# Fitting a minibinder to the helices of ribosomal protein bS20

The starting design is a 92-residue minibinder that lays its strands across helices of the bacterial small ribosomal subunit protein bS20. All structures and binding effects here are computed predictions, not laboratory measurements.

Target: MATHKSALKRHRQNLKRRERNRQVKGGIRKGAKRVRMAVEAGDIELAQEWLAITIKRLDKAAEKGVIHKNNAARRKSRLTRLVNQAAAAQAQ

Starting binder: GAEEVDAEATLPPLRPPVQRVPVPITLDDGRVLEVRPVMRDDDGSLPALGRLYTRDEDGRRRHRRPVYIEIEPDPSLPPRTVRLRARAEDAD

Predicted starting complex, target first:
Amino acid sequence: MATHKSALKRHRQNLKRRERNRQVKGGIRKGAKRVRMAVEAGDIELAQEWLAITIKRLDKAAEKGVIHKNNAARRKSRLTRLVNQAAAAQAQ
Amino acid sequence: GAEEVDAEATLPPLRPPVQRVPVPITLDDGRVLEVRPVMRDDDGSLPALGRLYTRDEDGRRRHRRPVYIEIEPDPSLPPRTVRLRARAEDAD
Repeated sequence: MATHKSALKRHRQNLKRRERNRQVKGGIRKGAKRVRMAVEAGDIELAQEWLAITIKRLDKAAEKGVIHKNNAARRKSRLTRLVNQAAAAQAQ
Repeated sequence: GAEEVDAEATLPPLRPPVQRVPVPITLDDGRVLEVRPVMRDDDGSLPALGRLYTRDEDGRRRHRRPVYIEIEPDPSLPPRTVRLRARAEDAD
């Protein structure tokens, strides 16, 4: 019976972890979309603000093991390049 | 998001590409919701980006945060008057 209680506790903890991971990944996806929206609107300052938010979310997600650190690094690099390229184009 | 703000505003026509001056809306609590209309999303929604801030006595923007805004047309309102729901994702 002690094993049964332990199994139930682990199951409840797994469910909470799955939901938290889903919310974290959702926040990353939304942040990345908003970066792209700001770039498309030509508002580079706003794009940089959403980029900073999304980078924080990616770093936290990697720290918590929600995504691999290499995945986070690739996503940060890709989004940063997008914003920097748009900023360079607007400055010309 | 951590904070949601509701407002009503008359916006200019949302035609792409939009190179428009952002529209400031003074909220009941004295903060300013600055709306930058963007293109219609593929799912038929009318997203906008913007900023939420306070103005100090010198007219400077303080506590500026980027926001995601959903535009909700309401046929009971005058033409081009819409309801806005803004979400600030980095309010700690």

At the centre, binder L49 rests against target R34, M37, A38 and L46, with binder Y68 and P66 extending the packing. Around them, binder arginines pair with target D43, E45 and E49, and binder E89 with target R34 and R57. Below, residues belong to the binder unless labelled as target.

## L to F at position 49, R to S at position 87

L49 fills the central patch, while R87 has no stable partner. Computed binding drops sharply, leaving no reliable pose. The ring may be too bulky, though neither mutation is tested alone.

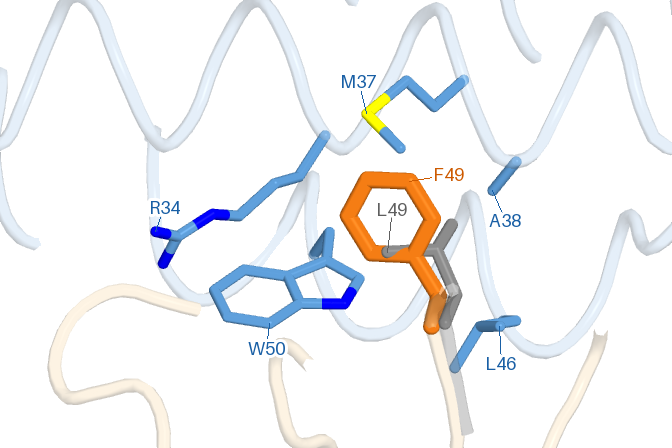
L to F at position 49, overlaid on the earlier pose (old side chain gray, new orange), with target R34, M37, A38, L46 and W50 in blue. Throughout, dashed lines are the polar contacts of just the one model drawn; only those that persist from model to model count as bonds in the text.

## G to W at position 50

G50 only grazes target L46. Tryptophan is predicted to be very damaging, and the binder cannot be placed with confidence. There is probably no room for so large a side chain.

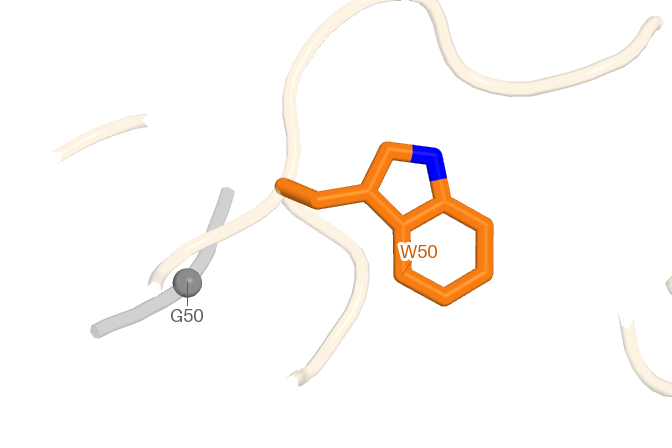
G to W at position 50, overlaid on the earlier pose.

## R to Q at position 51, Y to L at position 68, E to I at position 89

R51 pairs with target D43 and E49, Y68 lies against target R34 and M37, and E89 bridges target R34 and R57. This design is far less likely to bind, by the model. Its pose is uncertain, plausibly because two charged anchors and a ring vanish together.

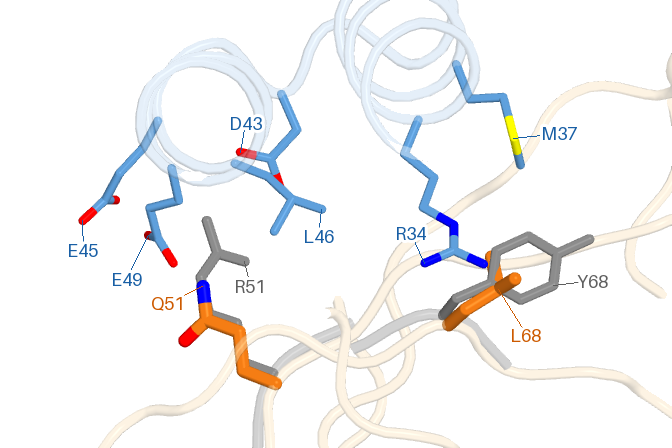
R to Q at position 51 and Y to L at position 68, overlaid near target R34, M37, D43 and E49.

## R to E at position 64

R64 forms salt bridges with target E45 and E49. Reversing its charge lowers computed binding. No clear pose emerges, as might follow from bringing three carboxylates together.

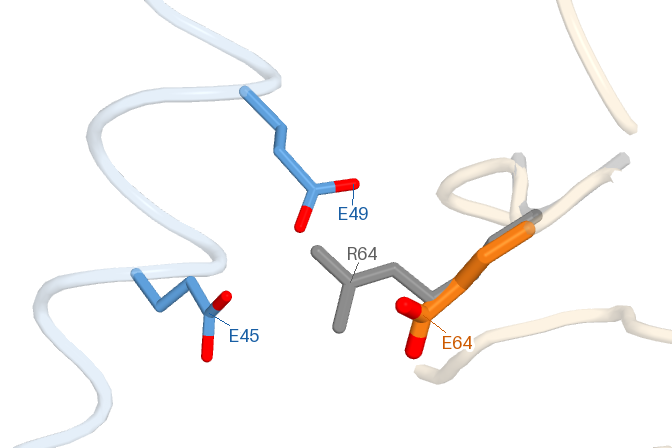
R to E at position 64, with target E45 and E49.

## L to F at position 11, L to V at position 84, E to R at position 89

Neither leucine holds a contact, but E89 pairs with target R34 and R57. The set is predicted to be damaging, with docking unresolved. Repulsion between arginines is my main suspect.

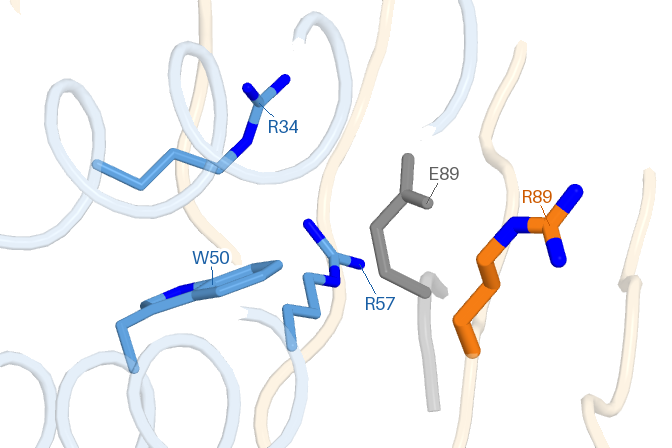
E to R at position 89, with target R34, W50 and R57.

## V to W at position 38, L to S at position 49

V38 and L49 both lean on target M37. Computed binding falls steeply, and no convincing complex forms. Serine probably strips out central packing that the tryptophan cannot replace.

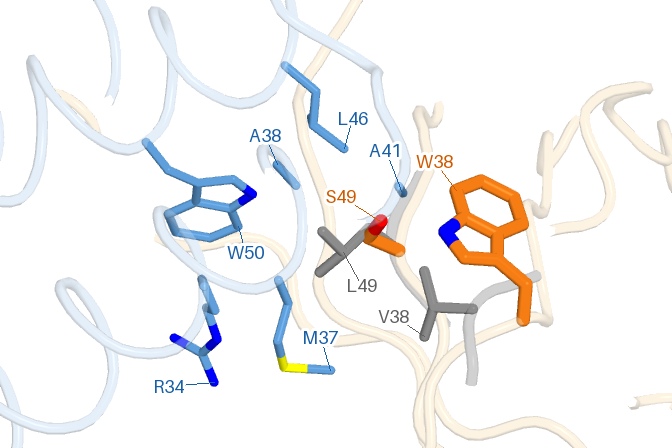
V to W at position 38 and L to S at position 49, with target R34, M37 and L46.

## M to K at position 39, V to W at position 67

M39 lacks a steady contact, and V67 just brushes target W50. The model finds this design less likely to bind. Its placement is unreliable, which those sparse contacts do not explain.

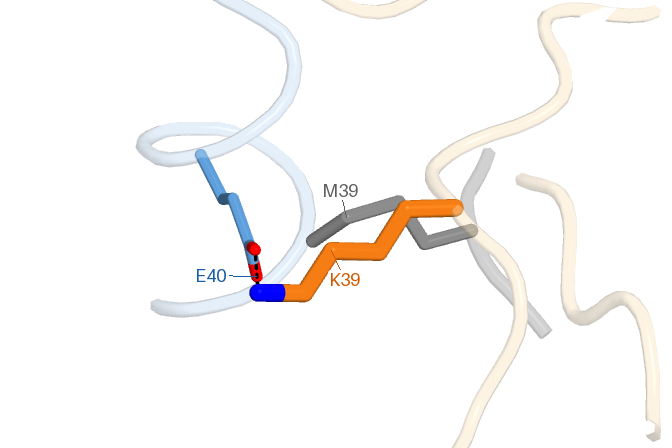
M to K at position 39, with target E40.

## Y to V at position 68

Y68 covers target R34 and M37. With valine, computed binding goes down and the pose becomes doubtful. A short, branched side chain presumably cannot reach as far as the ring.

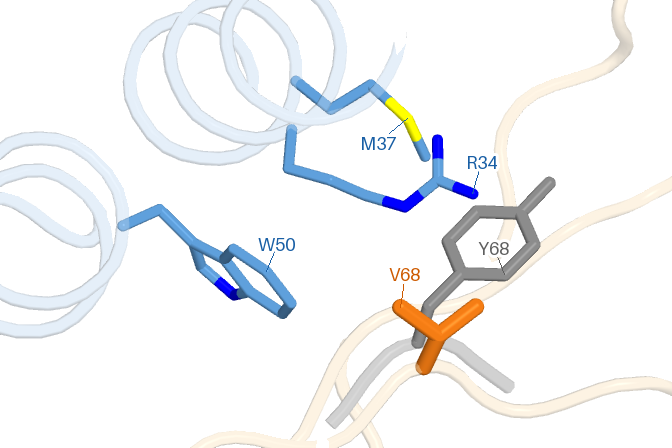
Y to V at position 68, with target R34, M37 and W50.

## M to R at position 39, R to L at position 51, Y to F at position 68

M39 is unengaged, R51 contacts target D43, L46 and E49, and Y68 meets target R34 and M37. The combination is predicted to be advantageous and replaces the start as the current lead.

L51 packs against target L46 and E49, F68 keeps target R34, and R39 finds no steady partner. R36 and R61 gain salt bridges to target E45. Leucine may supply packing while other arginines satisfy the acids, but no mutation can be credited alone.

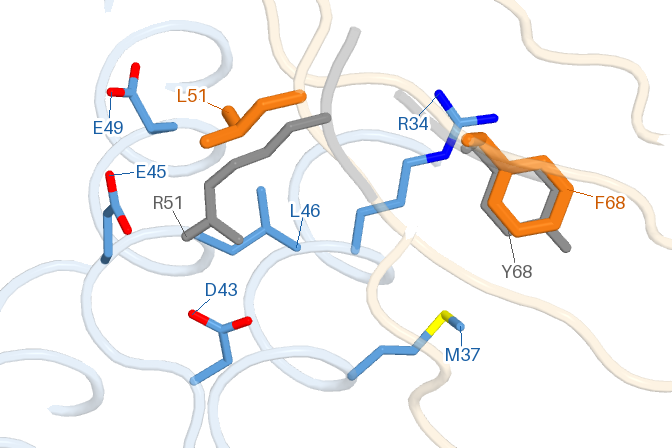
R to L at position 51 and Y to F at position 68, with target R34, L46 and E49.

## F to D at position 68, A to Q at position 91

F68 rests on target R34, and A91 on target I53 and K56. Computed binding declines. D68 gains salt bridges to target K30 and R34, but E89 trades target R34 for target K30, and Q91 only skims its partners. The new charge pairs apparently fail to repay the lost packing.

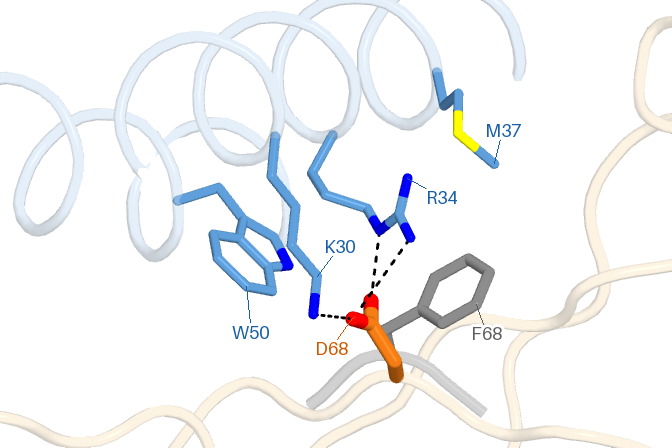
F to D at position 68, with target K30, R34, M37 and W50.

## P to R at position 22, P to S at position 47

P22 has no lasting contact, and P47 grazes target M37. By the model, this design is more likely to bind, so it becomes the current lead. Neither new residue adds a contact, but R20 now hydrogen-bonds to the backbone of target G42, and P37 meets target D43. The benefit may be indirect, through a less constrained backbone.

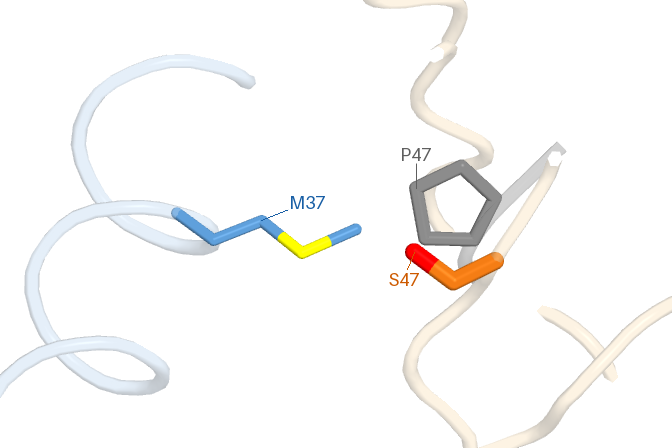
P to S at position 47, with target M37.

## R to Y at position 20

R20 hydrogen-bonds to the backbone of target G42. Tyrosine is predicted to be tolerated, without displacing the current lead. Y20 packs against and hydrogen-bonds to target D43 while P37 loses that contact, seemingly an even exchange.

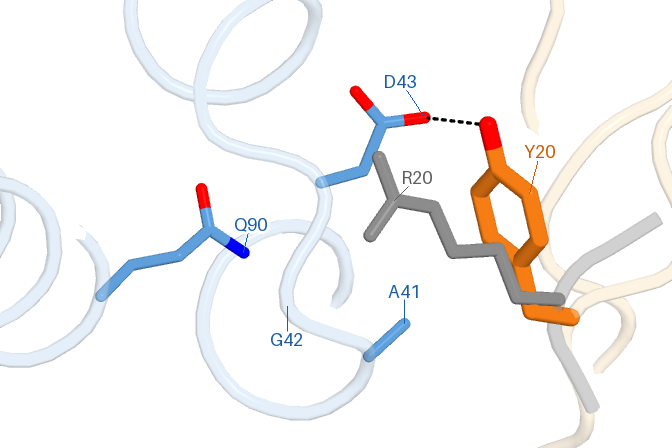
R to Y at position 20, with target A41, G42 and D43.

## A to L at position 48, P to S at position 66

A48 lightly touches target M37, while P66 nestles against target E49, W50 and I53. Computed binding plunges, with no trustworthy pose. Added bulk beside L49, loss of the proline's packing, or both could be responsible.

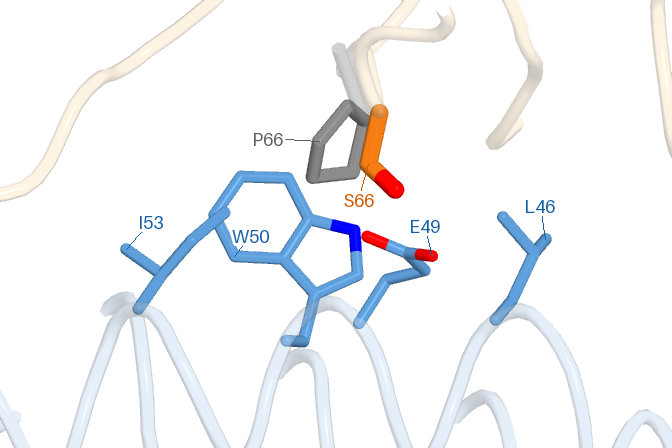
P to S at position 66, with target L46, E49, W50 and I53.

## V to A at position 38

V38 now only brushes target M37. Computed binding is about unchanged, and the mutation is not kept. Alanine makes no steady contact. Some packing on target A41 is lost, perhaps offset by a salt bridge from R22 to target E45.

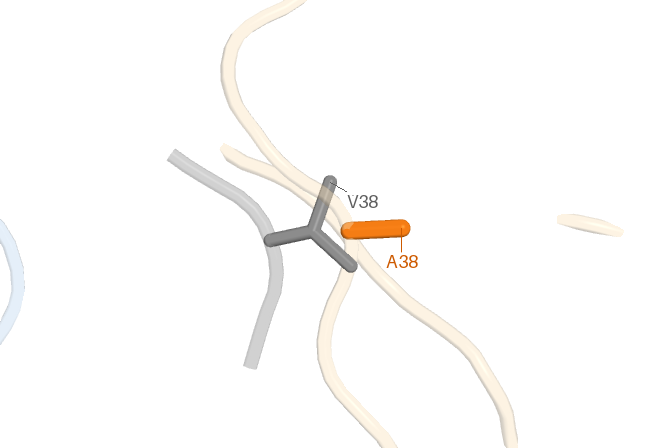
V to A at position 38, with no target residue close enough to draw.

## R to K at position 20, L to R at position 51

R20 holds the backbone of target G42, and L51 sits on target L46. The pair is predicted to be severely damaging. R51 bridges target D43, E45 and E49, yet R36 loses target E45 and L46, and K20 merely grazes target Q90. The arginines may compete for one patch, though the lost hydrogen bond could also matter.

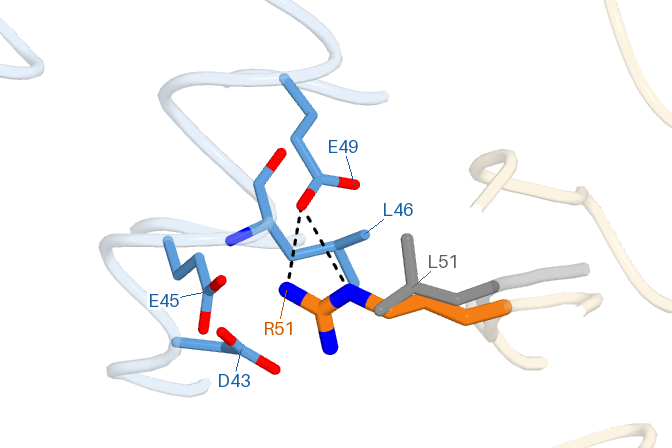
L to R at position 51, with target D43, E45, L46 and E49.

## L to K at position 49, R to T at position 64

L49 contacts target R34, M37 and A38, while R64 pairs with target E45 and E49. Binding becomes much less likely, by the model, and no dependable pose remains. The probable cost is a charge in the nonpolar centre, plus lost salt bridges.

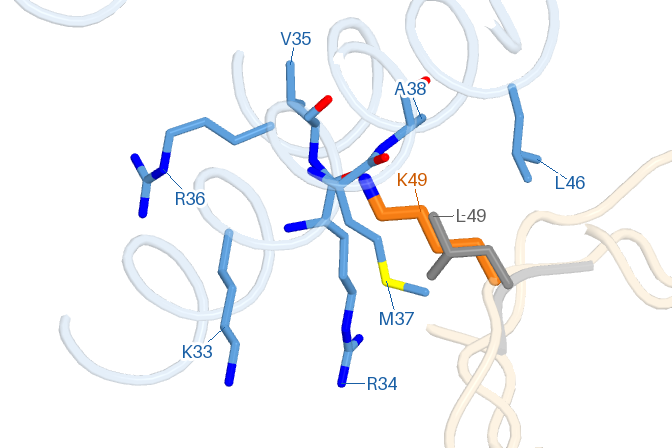
L to K at position 49, overlaid on the earlier pose near target R34, M37, A38 and L46.

## R to K at position 20, P to S at position 66, E to R at position 89

R20 bonds to target G42, P66 packs against target E49, W50 and I53, and E89 bridges target R34 and R57. Computed binding goes down.

K20 settles against target A41 and D43, S66 hydrogen-bonds to target E49 and keeps target W50, and R89 touches target I53. These contacts probably cannot replace the lost salt bridges and D90's lost backbone hydrogen bond to target R57.

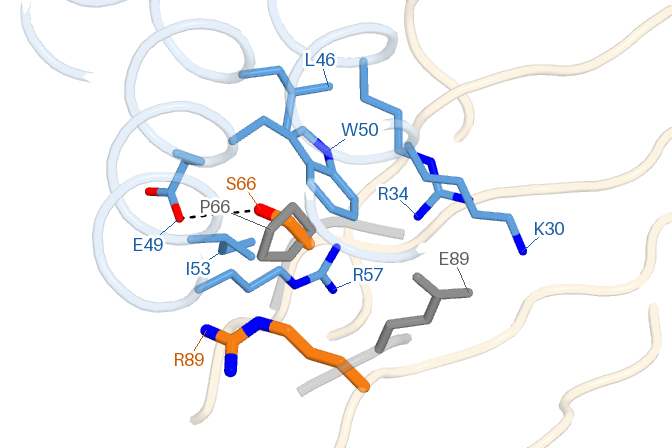
P to S at position 66 and E to R at position 89, with target R34, E49, W50, I53 and R57.

## R to L at position 61

R61 pairs with target E45. Leucine is predicted to be tolerated, and the current lead stands. L61 has no stable contact, but the bridge seems dispensable, perhaps because R36 and R64 also serve that glutamate.

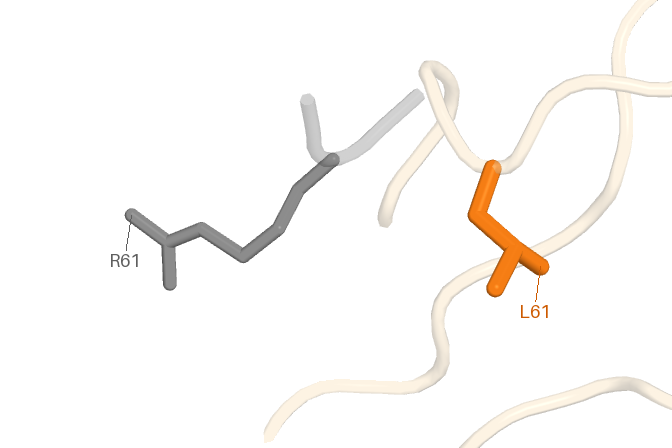
R to L at position 61, with the old binder overlaid on the new pose.

## P to A at position 37

P37 presses against target A41, D43 and L46. Computed binding goes up, and the mutation is kept. Alanine only skims target M37, A41 and L46, but R20 gains packing on target A41 and G42, and L49 exchanges target A38 for target W50. Removing proline from this strand may let the surrounding surface seat better.

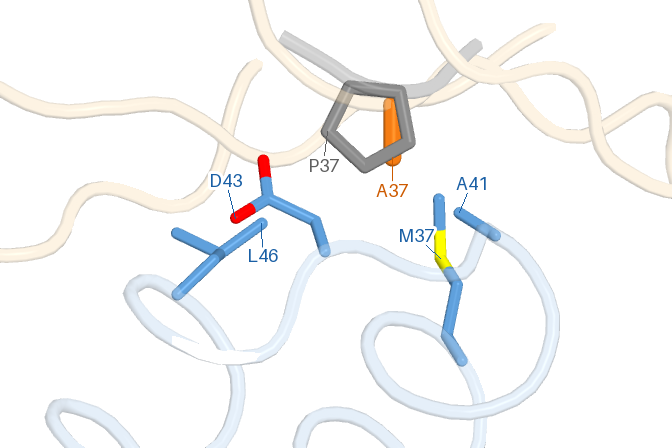
P to A at position 37, with target M37, A41, D43 and L46.

## The final design and what this target wants

That last design is the best overall and, by the model, far more likely to bind than the start. It carries forward R22, A37, R39, S47, L51 and F68.

Final binder: GAEEVDAEATLPPLRPPVQRVRVPITLDDGRVLEVRAVRRDDDGSLSALGLLYTRDEDGRRRHRRPVFIEIEPDPSLPPRTVRLRARAEDAD

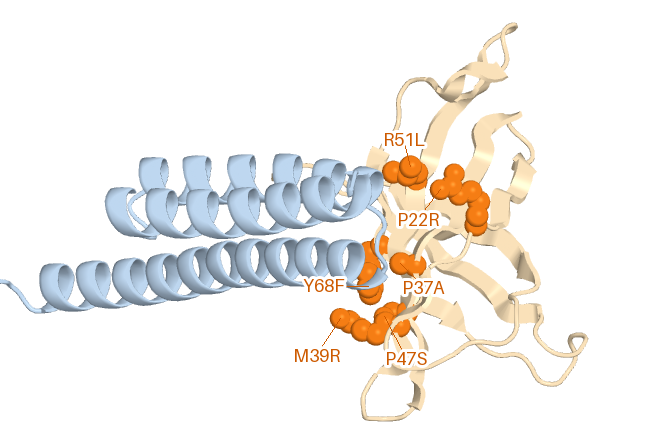
The final complex, with the target pale blue, the binder pale orange and mutated side chains as orange spheres.

The predictions favor a nonpolar centre: leucine at 49 against target R34, M37, L46 and W50, leucine at 51 on target L46, proline at 66 against target E49, W50 and I53, and an aromatic ring at 68 on target R34.

Around it, they favor complementary charges, with R36 and R64 facing the target's acidic patch and E89 facing target R34 and R57. At the edges, arginine or tyrosine suits position 20, alanine is preferred to proline at 37, and the small A91 fits against target I53 and K56.

They argue against reversing charges at 64 or 89, against tryptophan at 50, and against polar or bulkier residues at 49, although several of these preferences rest on combined mutations. Extra salt bridges alone are no guarantee of better predicted binding.